Binder substitutions against a DUF4258 domain-containing protein

The target was a DUF4258 domain-containing protein from the Terrabacteria group.

Target sequence: MNLNDIIEAILENRVRITDHADEEAENDHLSFDEIYFSVLYGEIIENYPKEKPYPRYLIYGESFRGDPIHSVWSYVPSHKLAILITVYRPDANRWINWIKRRN

Starting minibinder sequence: HPLTLEEADQRLEELKAEFRALVERLRARAPDEGYNFERKLRLFERSQAYVLREGEEKGDSDGAAASIQGIFGVAQLLAGDLRRAVEEAERQ

Modelled complex:
């Protein structure tokens, strides 16, 4: 699995949004279009290989205005389905250049 | 000097026209790649429509202009990728 698998799922409308991610997107004032936009030229910056039922991937990208967006995705290979698990605007106090955790 | 919303949107429309012409050339030689670029263009079009609608509803043309310029910047990167794909396909 790589970033292109998630991008292709988005472009083919094979996306599922968890209730948690939907709530977070609303709270952070992010439309789903903006989240999808942020992934297109984004970068996987962390992997969570122990997550079940499928591994998860943290993707860094930018909003329409160039603000950082972090989104966590799972991918179901059998259905080529991307699942948005969580999304947020990262806190500068917790991240160096939005891609590396502080401490 | 920052662009107005009309200026920013016009620049994006011009880039989209170039993009469509390139996709047509790519489809002639590499249909699957052409399809993939066409779907990426549709994502930008949806994003553009969302930004314009939200800007009108909120009366925030300056914010909408900035967002359109952001979409334009990423679309330029994609157009570069598309030009390279067309060149490669036509070299065969």
């Amino acid at each position: 699995m790589n970033l292109n698998d998630i991008i292709e799922a988005i472009l083919e409308n094979r996306v599922r949004i968890t209730d948690h991610a939907d709530e977070e997107a609303e709270n952070d004032h992010l439309s789903f279009d903006e989240i999808y936009f942020s992934v297109l030229y984004g970068e996987i910056i962390e992997n969570y290989p122990k997550e079940k039922p499928y591994p998860r991937y943290l993707i860094y990208g930018e909003s329409f205005r160039g603000d950082p967006i972090h989104s966590v995705w799972s991918y179901v290979p059998s259905h080529k389905l991307a699942i948005l698990i969580t999304v947020y605007r990262p806190d500068a106090n917790r991240w160096i250049n939005w891609i590396k955790r502080r401490n | 000097h920052p662009l107005t919303l009309e200026e920013a949107d016009q620049r994006l429309e011009e880039l989209k026209a170039e993009f469509r012409a390139l996709v047509e050339r790519l489809r002639a030689r590499a249909p699957d790649e052409g399809y993939n670029f066409e779907r990426k263009l549709r994502l930008f079009e949806r994003s553009q429509a969302y930004v314009l609608r939200e800007g009108e509803e909120k009366g925030d043309s300056d914010g909408a202009a900035a967002s359109i310029q952001g979409i334009f910047g990423v679309a330029q990167l994609l157009a570069g990728d598309l030009r390279r794909a067309v060149e490669e396909a036509e070299r065969q």

Binding was never measured; every structure and outcome here was a computed prediction.

Round 1 changed two residues on binder helix 2, R to Y at position 46 and Y to W at position 50. R46 had formed a salt bridge with target D33, and Y50 had rested against target S31. The pair outperformed the start in silico and became the running best. Y46 found no consistent partner, while W50 spread across target S31, D33 and F64 and hydrogen-bonded to D33. The broader ring may have helped, but contacts also shifted elsewhere, and neither substitution could be credited alone.

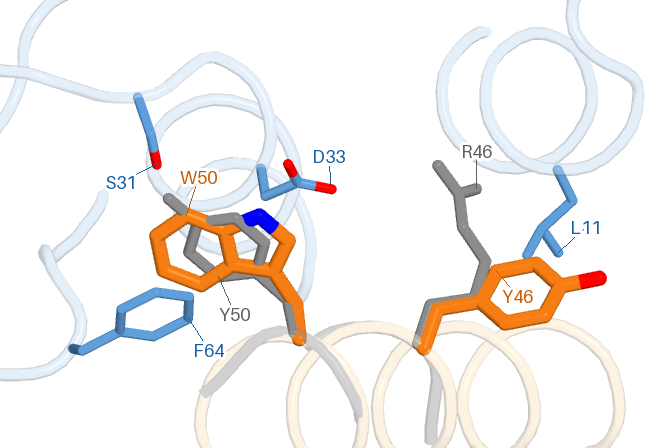
R to Y at position 46 and Y to W at position 50, with old side chains gray, new ones orange, and target L11, S31, D33 and F64 blue. In every panel, a dashed line is a polar contact in that particular model; the discussion ignores those that don't recur across predictions.

Round 2 tried V to L at position 51 on helix 2 and L to I at position 78 on helix 3. V51 had touched target F64, and L78 target L40 and Y41. This variant underperformed the running best in silico and was dropped. Both new residues kept those partners, but binder L43, S67 and V74 lost touch with target L11, F64 and L40, respectively. Altered side-chain shape may have disturbed the surrounding fit.

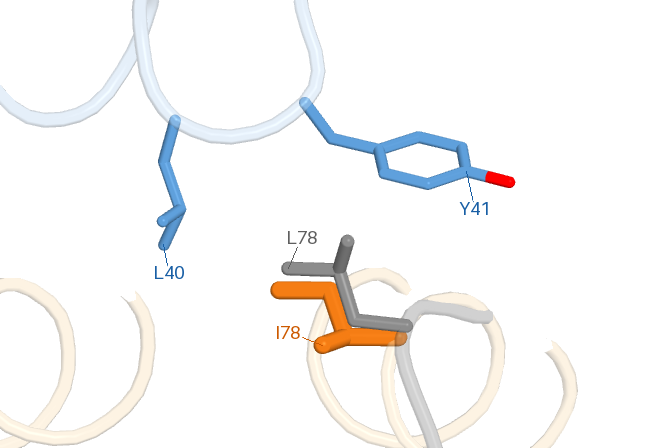
L to I at position 78, beside target L40 and Y41.

Round 3 combined R to W at position 39 on helix 2 with L to V at position 78. R39 had lain against target L11 and formed a salt bridge with E8, while L78 had met target L40 and Y41. In silico the combination underperformed, leaving the running best in place. W39 covered target E8, L11 and E12, V78 reached only Y41, and binder V74 lost target L40. Either the bulky ring or the shorter side chain could have been responsible.

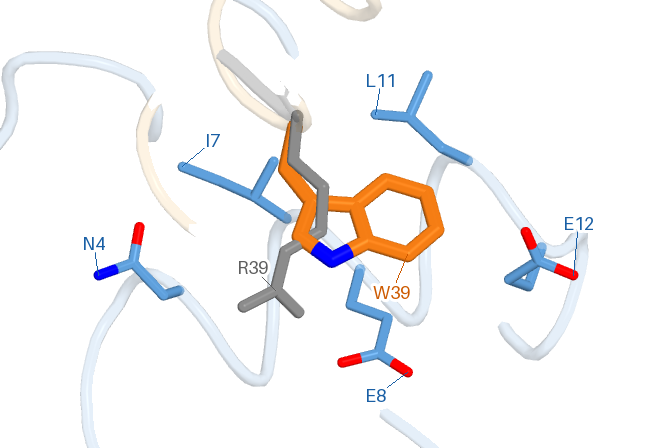
R to W at position 39, among target N4, I7, E8, L11 and E12.

Round 4 made the substitutions N to M at position 36 on helix 2 and G to Y at position 63 on helix 3. N36 had touched target N4, and the G63 backbone had hydrogen-bonded to target R65. The result underperformed in silico and was set aside. M36 still met N4, and Y63 leaned on R65, but binder positions 63 and 67 both lost their hydrogen bonds to that arginine. A ring in place of glycine may have crowded this polar site.

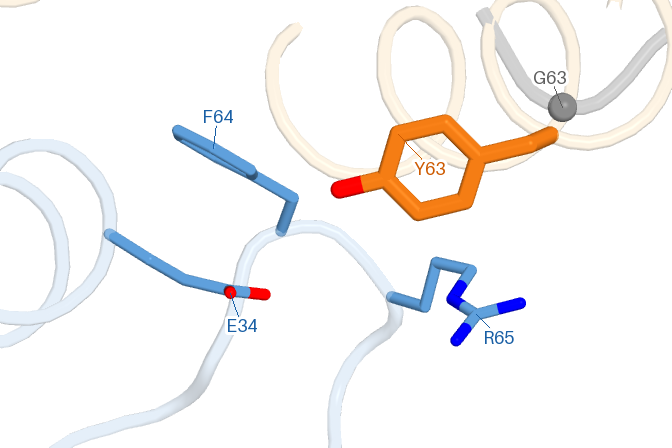
G to Y at position 63, near target E34, F64 and R65.

Round 5 changed only R to L at position 39, where arginine had contacted target L11 and paired with the charge of E8. Leucine outperformed it in silico and was carried forward. L39 lay against both residues without the salt bridge, while binder Y35 gained contact with target E8 and binder L43 with target Y36. A compact nonpolar side chain probably suited the surface around L11, and an exposed salt bridge often contributes little because water competes for both charges.

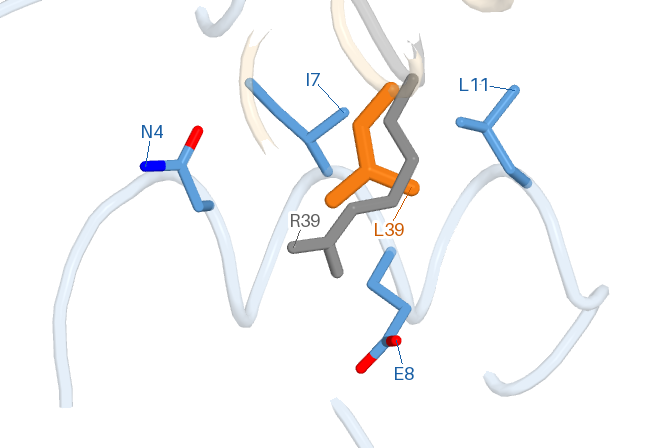
R to L at position 39, with target N4, I7, E8 and L11.

Round 6 tested W to Y at position 50, where tryptophan had spanned target S31, D33 and F64 and hydrogen-bonded to D33. The variant ran about level in silico, so W50 stayed. Tyrosine touched D33 and F64 and hydrogen-bonded to S31 instead. Either ring apparently served here, which cautioned against attributing the first round's gain to tryptophan alone.

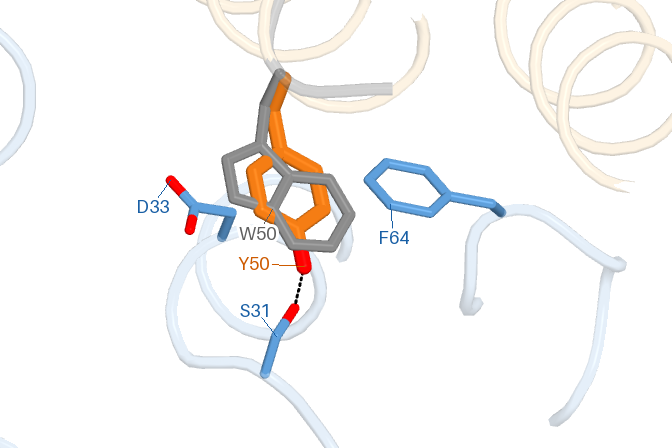
W to Y at position 50, facing target S31, D33 and F64.

Round 7 repeated W to Y at position 50 and added D to E at position 62 on helix 3. W50 had covered target S31, D33 and F64, whereas D62 had no lasting contact. The pair roughly matched the running best in silico and was not kept. Y50 behaved as before, and E62 also stayed off the target, which likely explained why its extra length mattered little.

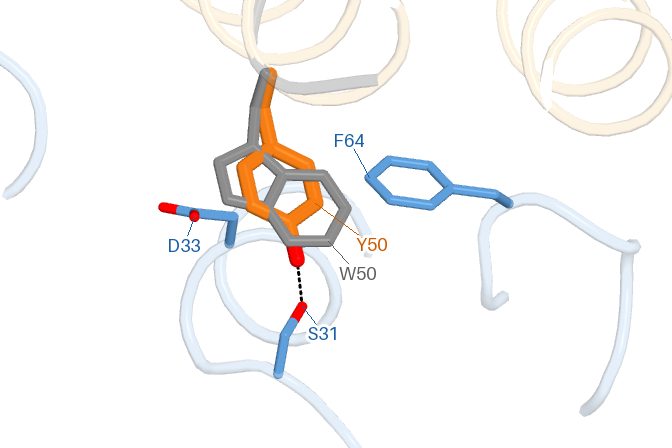
W to Y at position 50, alongside target S31, D33 and F64.

Round 8 substituted L to M at position 77 on helix 3, where leucine had rested on target Y41. Performance in silico was essentially unchanged, and L77 remained. Methionine met the same ring, suggesting that this contact did not depend on leucine's branched shape.

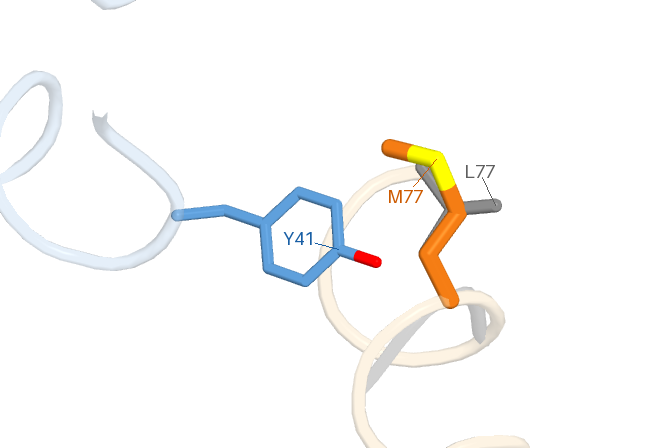
L to M at position 77, next to target Y41.

Round 9 paired V to Y at position 74 with L to K at position 78, both on helix 3. V74 had sat against target F37, L40 and Y41, and L78 had shared L40 and Y41. The design underperformed in silico by a wide margin and was discarded. Y74 touched only Y41, K78 had no stable partner, and helix 2 lost contacts with target N4, I7 and L40. An oversized ring and a charge probably disrupted this hydrophobic patch, though their separate costs were unknown.

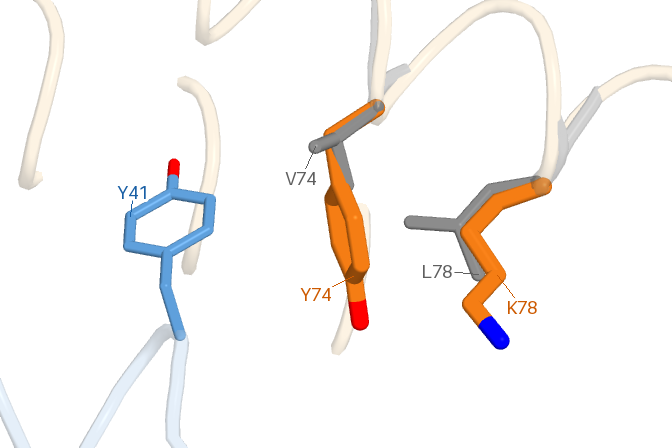
V to Y at position 74 and L to K at position 78, with target Y41.

Round 10 introduced L to K at position 39 and Y to E at position 46. L39 had touched target E8 and L11, and Y46 by then rested on target D33 and hydrogen-bonded to it. These substitutions heavily underperformed the running best in silico and were not retained. K39 kept L11 and formed a salt bridge with target E12, but E46 sat close to the equally negative D33, and binder Y35 lost target E8. Charge repulsion was a likely cause, perhaps compounded by giving up the nonpolar residue at 39.

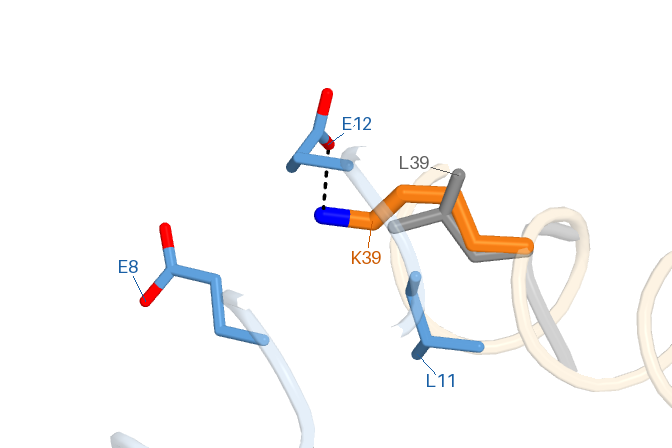
L to K at position 39, near target E8, L11 and E12.

Round 11 brought F to I at position 44 and Y to R at position 46, both on helix 2. F44 had contacted target L40, and Y46 had hydrogen-bonded to target D33. The variant outperformed the running best in silico and replaced it. I44 kept L40, while R46 formed a salt bridge with D33, hydrogen-bonded to the backbone of target I10 and lay along target Y36. Binder W50 lost its hydrogen bond to D33, and L43 its contact with target L11. Arginine's charge and reach plausibly outweighed those losses, although the smaller residue at 44 may also have contributed.

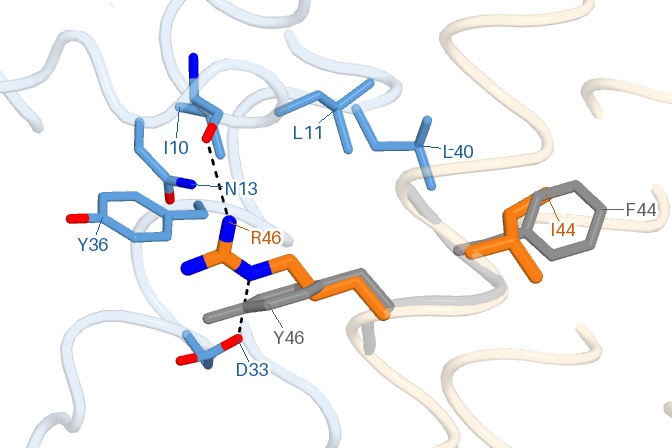
F to I at position 44 and Y to R at position 46, among target I10, D33, Y36 and L40.

Round 12 tried Y to K at position 35 on helix 2 with W to H at position 50. Y35 had touched and hydrogen-bonded to target E8, and W50 had covered target S31, D33 and F64. The outcome in silico was a near tie, and neither substitution was adopted. K35 formed a salt bridge with E8, while H50 met D33 and F64 and hydrogen-bonded to S31 and D33. Each seemed to exchange one workable interaction for another.

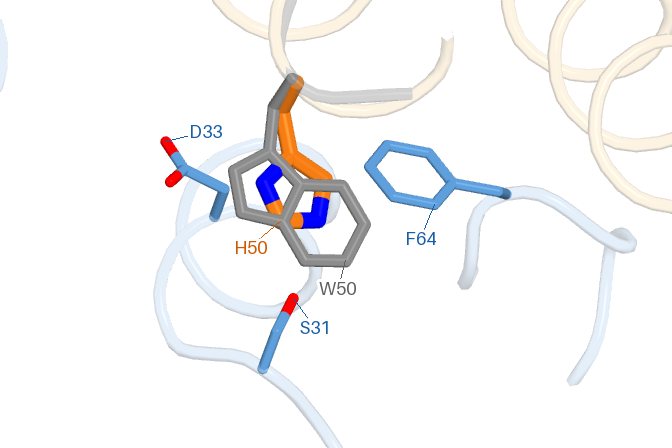
W to H at position 50, beside target S31, D33 and F64.

Round 13 combined L to P at position 39 with L to A at position 77. L39 had lain on target E8 and L11, and L77 on target Y41. In silico the variant held about even, and both leucines stayed. P39 touched only E8, A77 still met Y41, and binder D81 settled against that ring too. Binder N36 traded its packing on target N4 for a backbone hydrogen bond. Proline usually strains a helix, and the contacts did not clearly explain its tolerance here.

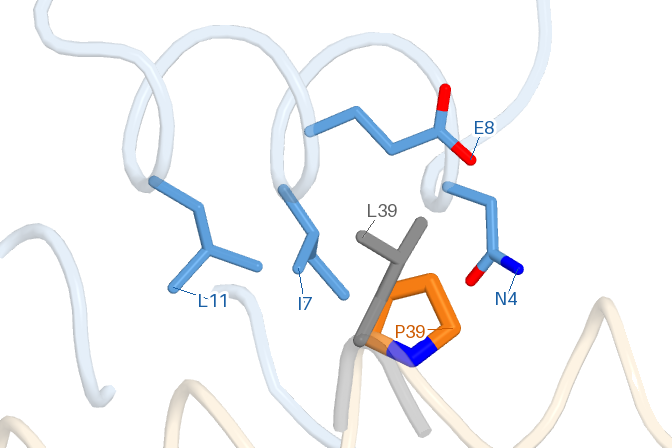
L to P at position 39, with target N4, I7, E8 and L11.

Round 14 made the single substitution L to G at position 77, removing a side chain that had touched target Y41. It made no appreciable difference in silico and was not carried forward. The glycine backbone hydrogen-bonded to Y41, and binder D81 again closed against the ring, possibly compensating for the missing leucine.

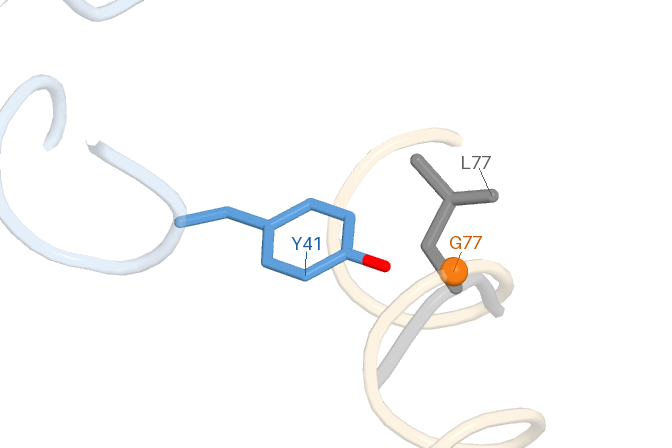
L to G at position 77, near target Y41.

Round 15 changed R to E at position 53 on helix 2 and L to A at position 78. R53 had no regular target partner, while L78 had touched target L40 and Y41. The two designs were comparable in silico, so the running best stood. E53 stayed free, A78 met only Y41, and binder V74 lost target L40 as D81 moved against Y41. A large residue at 78 thus seemed dispensable in this background, hinting that the accompanying substitutions mattered in rounds 2 and 3.

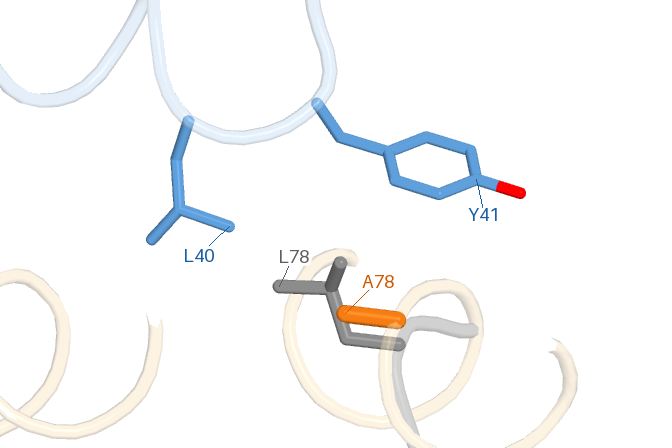
L to A at position 78, beside target L40 and Y41.

Round 16 tested E to V at position 33, a helix 2 site with no persistent target contact. The variant performed on a par with the running best in silico, and binder E33 was retained. Valine likewise engaged nothing, probably because the position lay outside the interface.

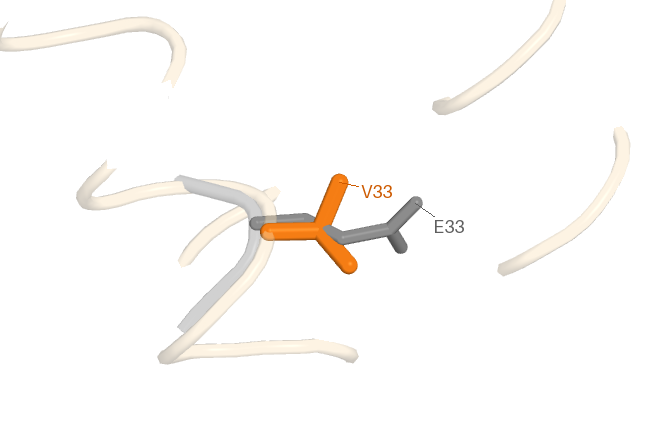
E to V at position 33, with no target residue close enough to show.

The overall best was the design from round 11, which far outperformed the start in silico and had a confidently predicted interface. It carried R to L at position 39, F to I at position 44 and Y to W at position 50, with position 46 back at its original arginine.

Final sequence: HPLTLEEADQRLEELKAEFRALVERLRARAPDEGYNFELKLRLIERSQAWVLREGEEKGDSDGAAASIQGIFGVAQLLAGDLRRAVEEAERQ

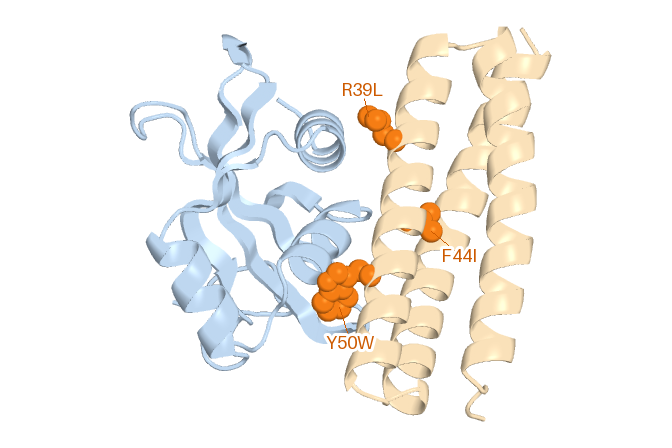
The whole final complex, with the target pale blue, the binder pale orange and side chains that differ from the start as orange spheres.

The predictions favored a nonpolar center, with binder L43, I44, V51, I71, V74 and L78 covering target Y36, F37, L40, Y41 and F64. They also preferred a compact, uncharged residue such as leucine at binder position 39, beside target E8 and L11. At position 46, the best design used arginine to reach target D33 and the I10 backbone, a gain seen only together with I44. Position 50 accepted tryptophan, tyrosine or histidine, all rings capable of hydrogen bonding. Around the rim, binder Y35 and R42 made polar contacts with target E8 and E12, G63 and S67 with target R65, and D81 with target Y41. Binder position 77 was permissive, as were the noncontacting positions 33, 53 and 62 in the substitutions tried.

The predictions most strongly disfavored an acid at binder position 46 combined with lysine at 39, and a large ring at 74 combined with lysine at 78. Added bulk at 39, 51 or 63 also appeared in designs that underperformed, though always alongside a second substitution.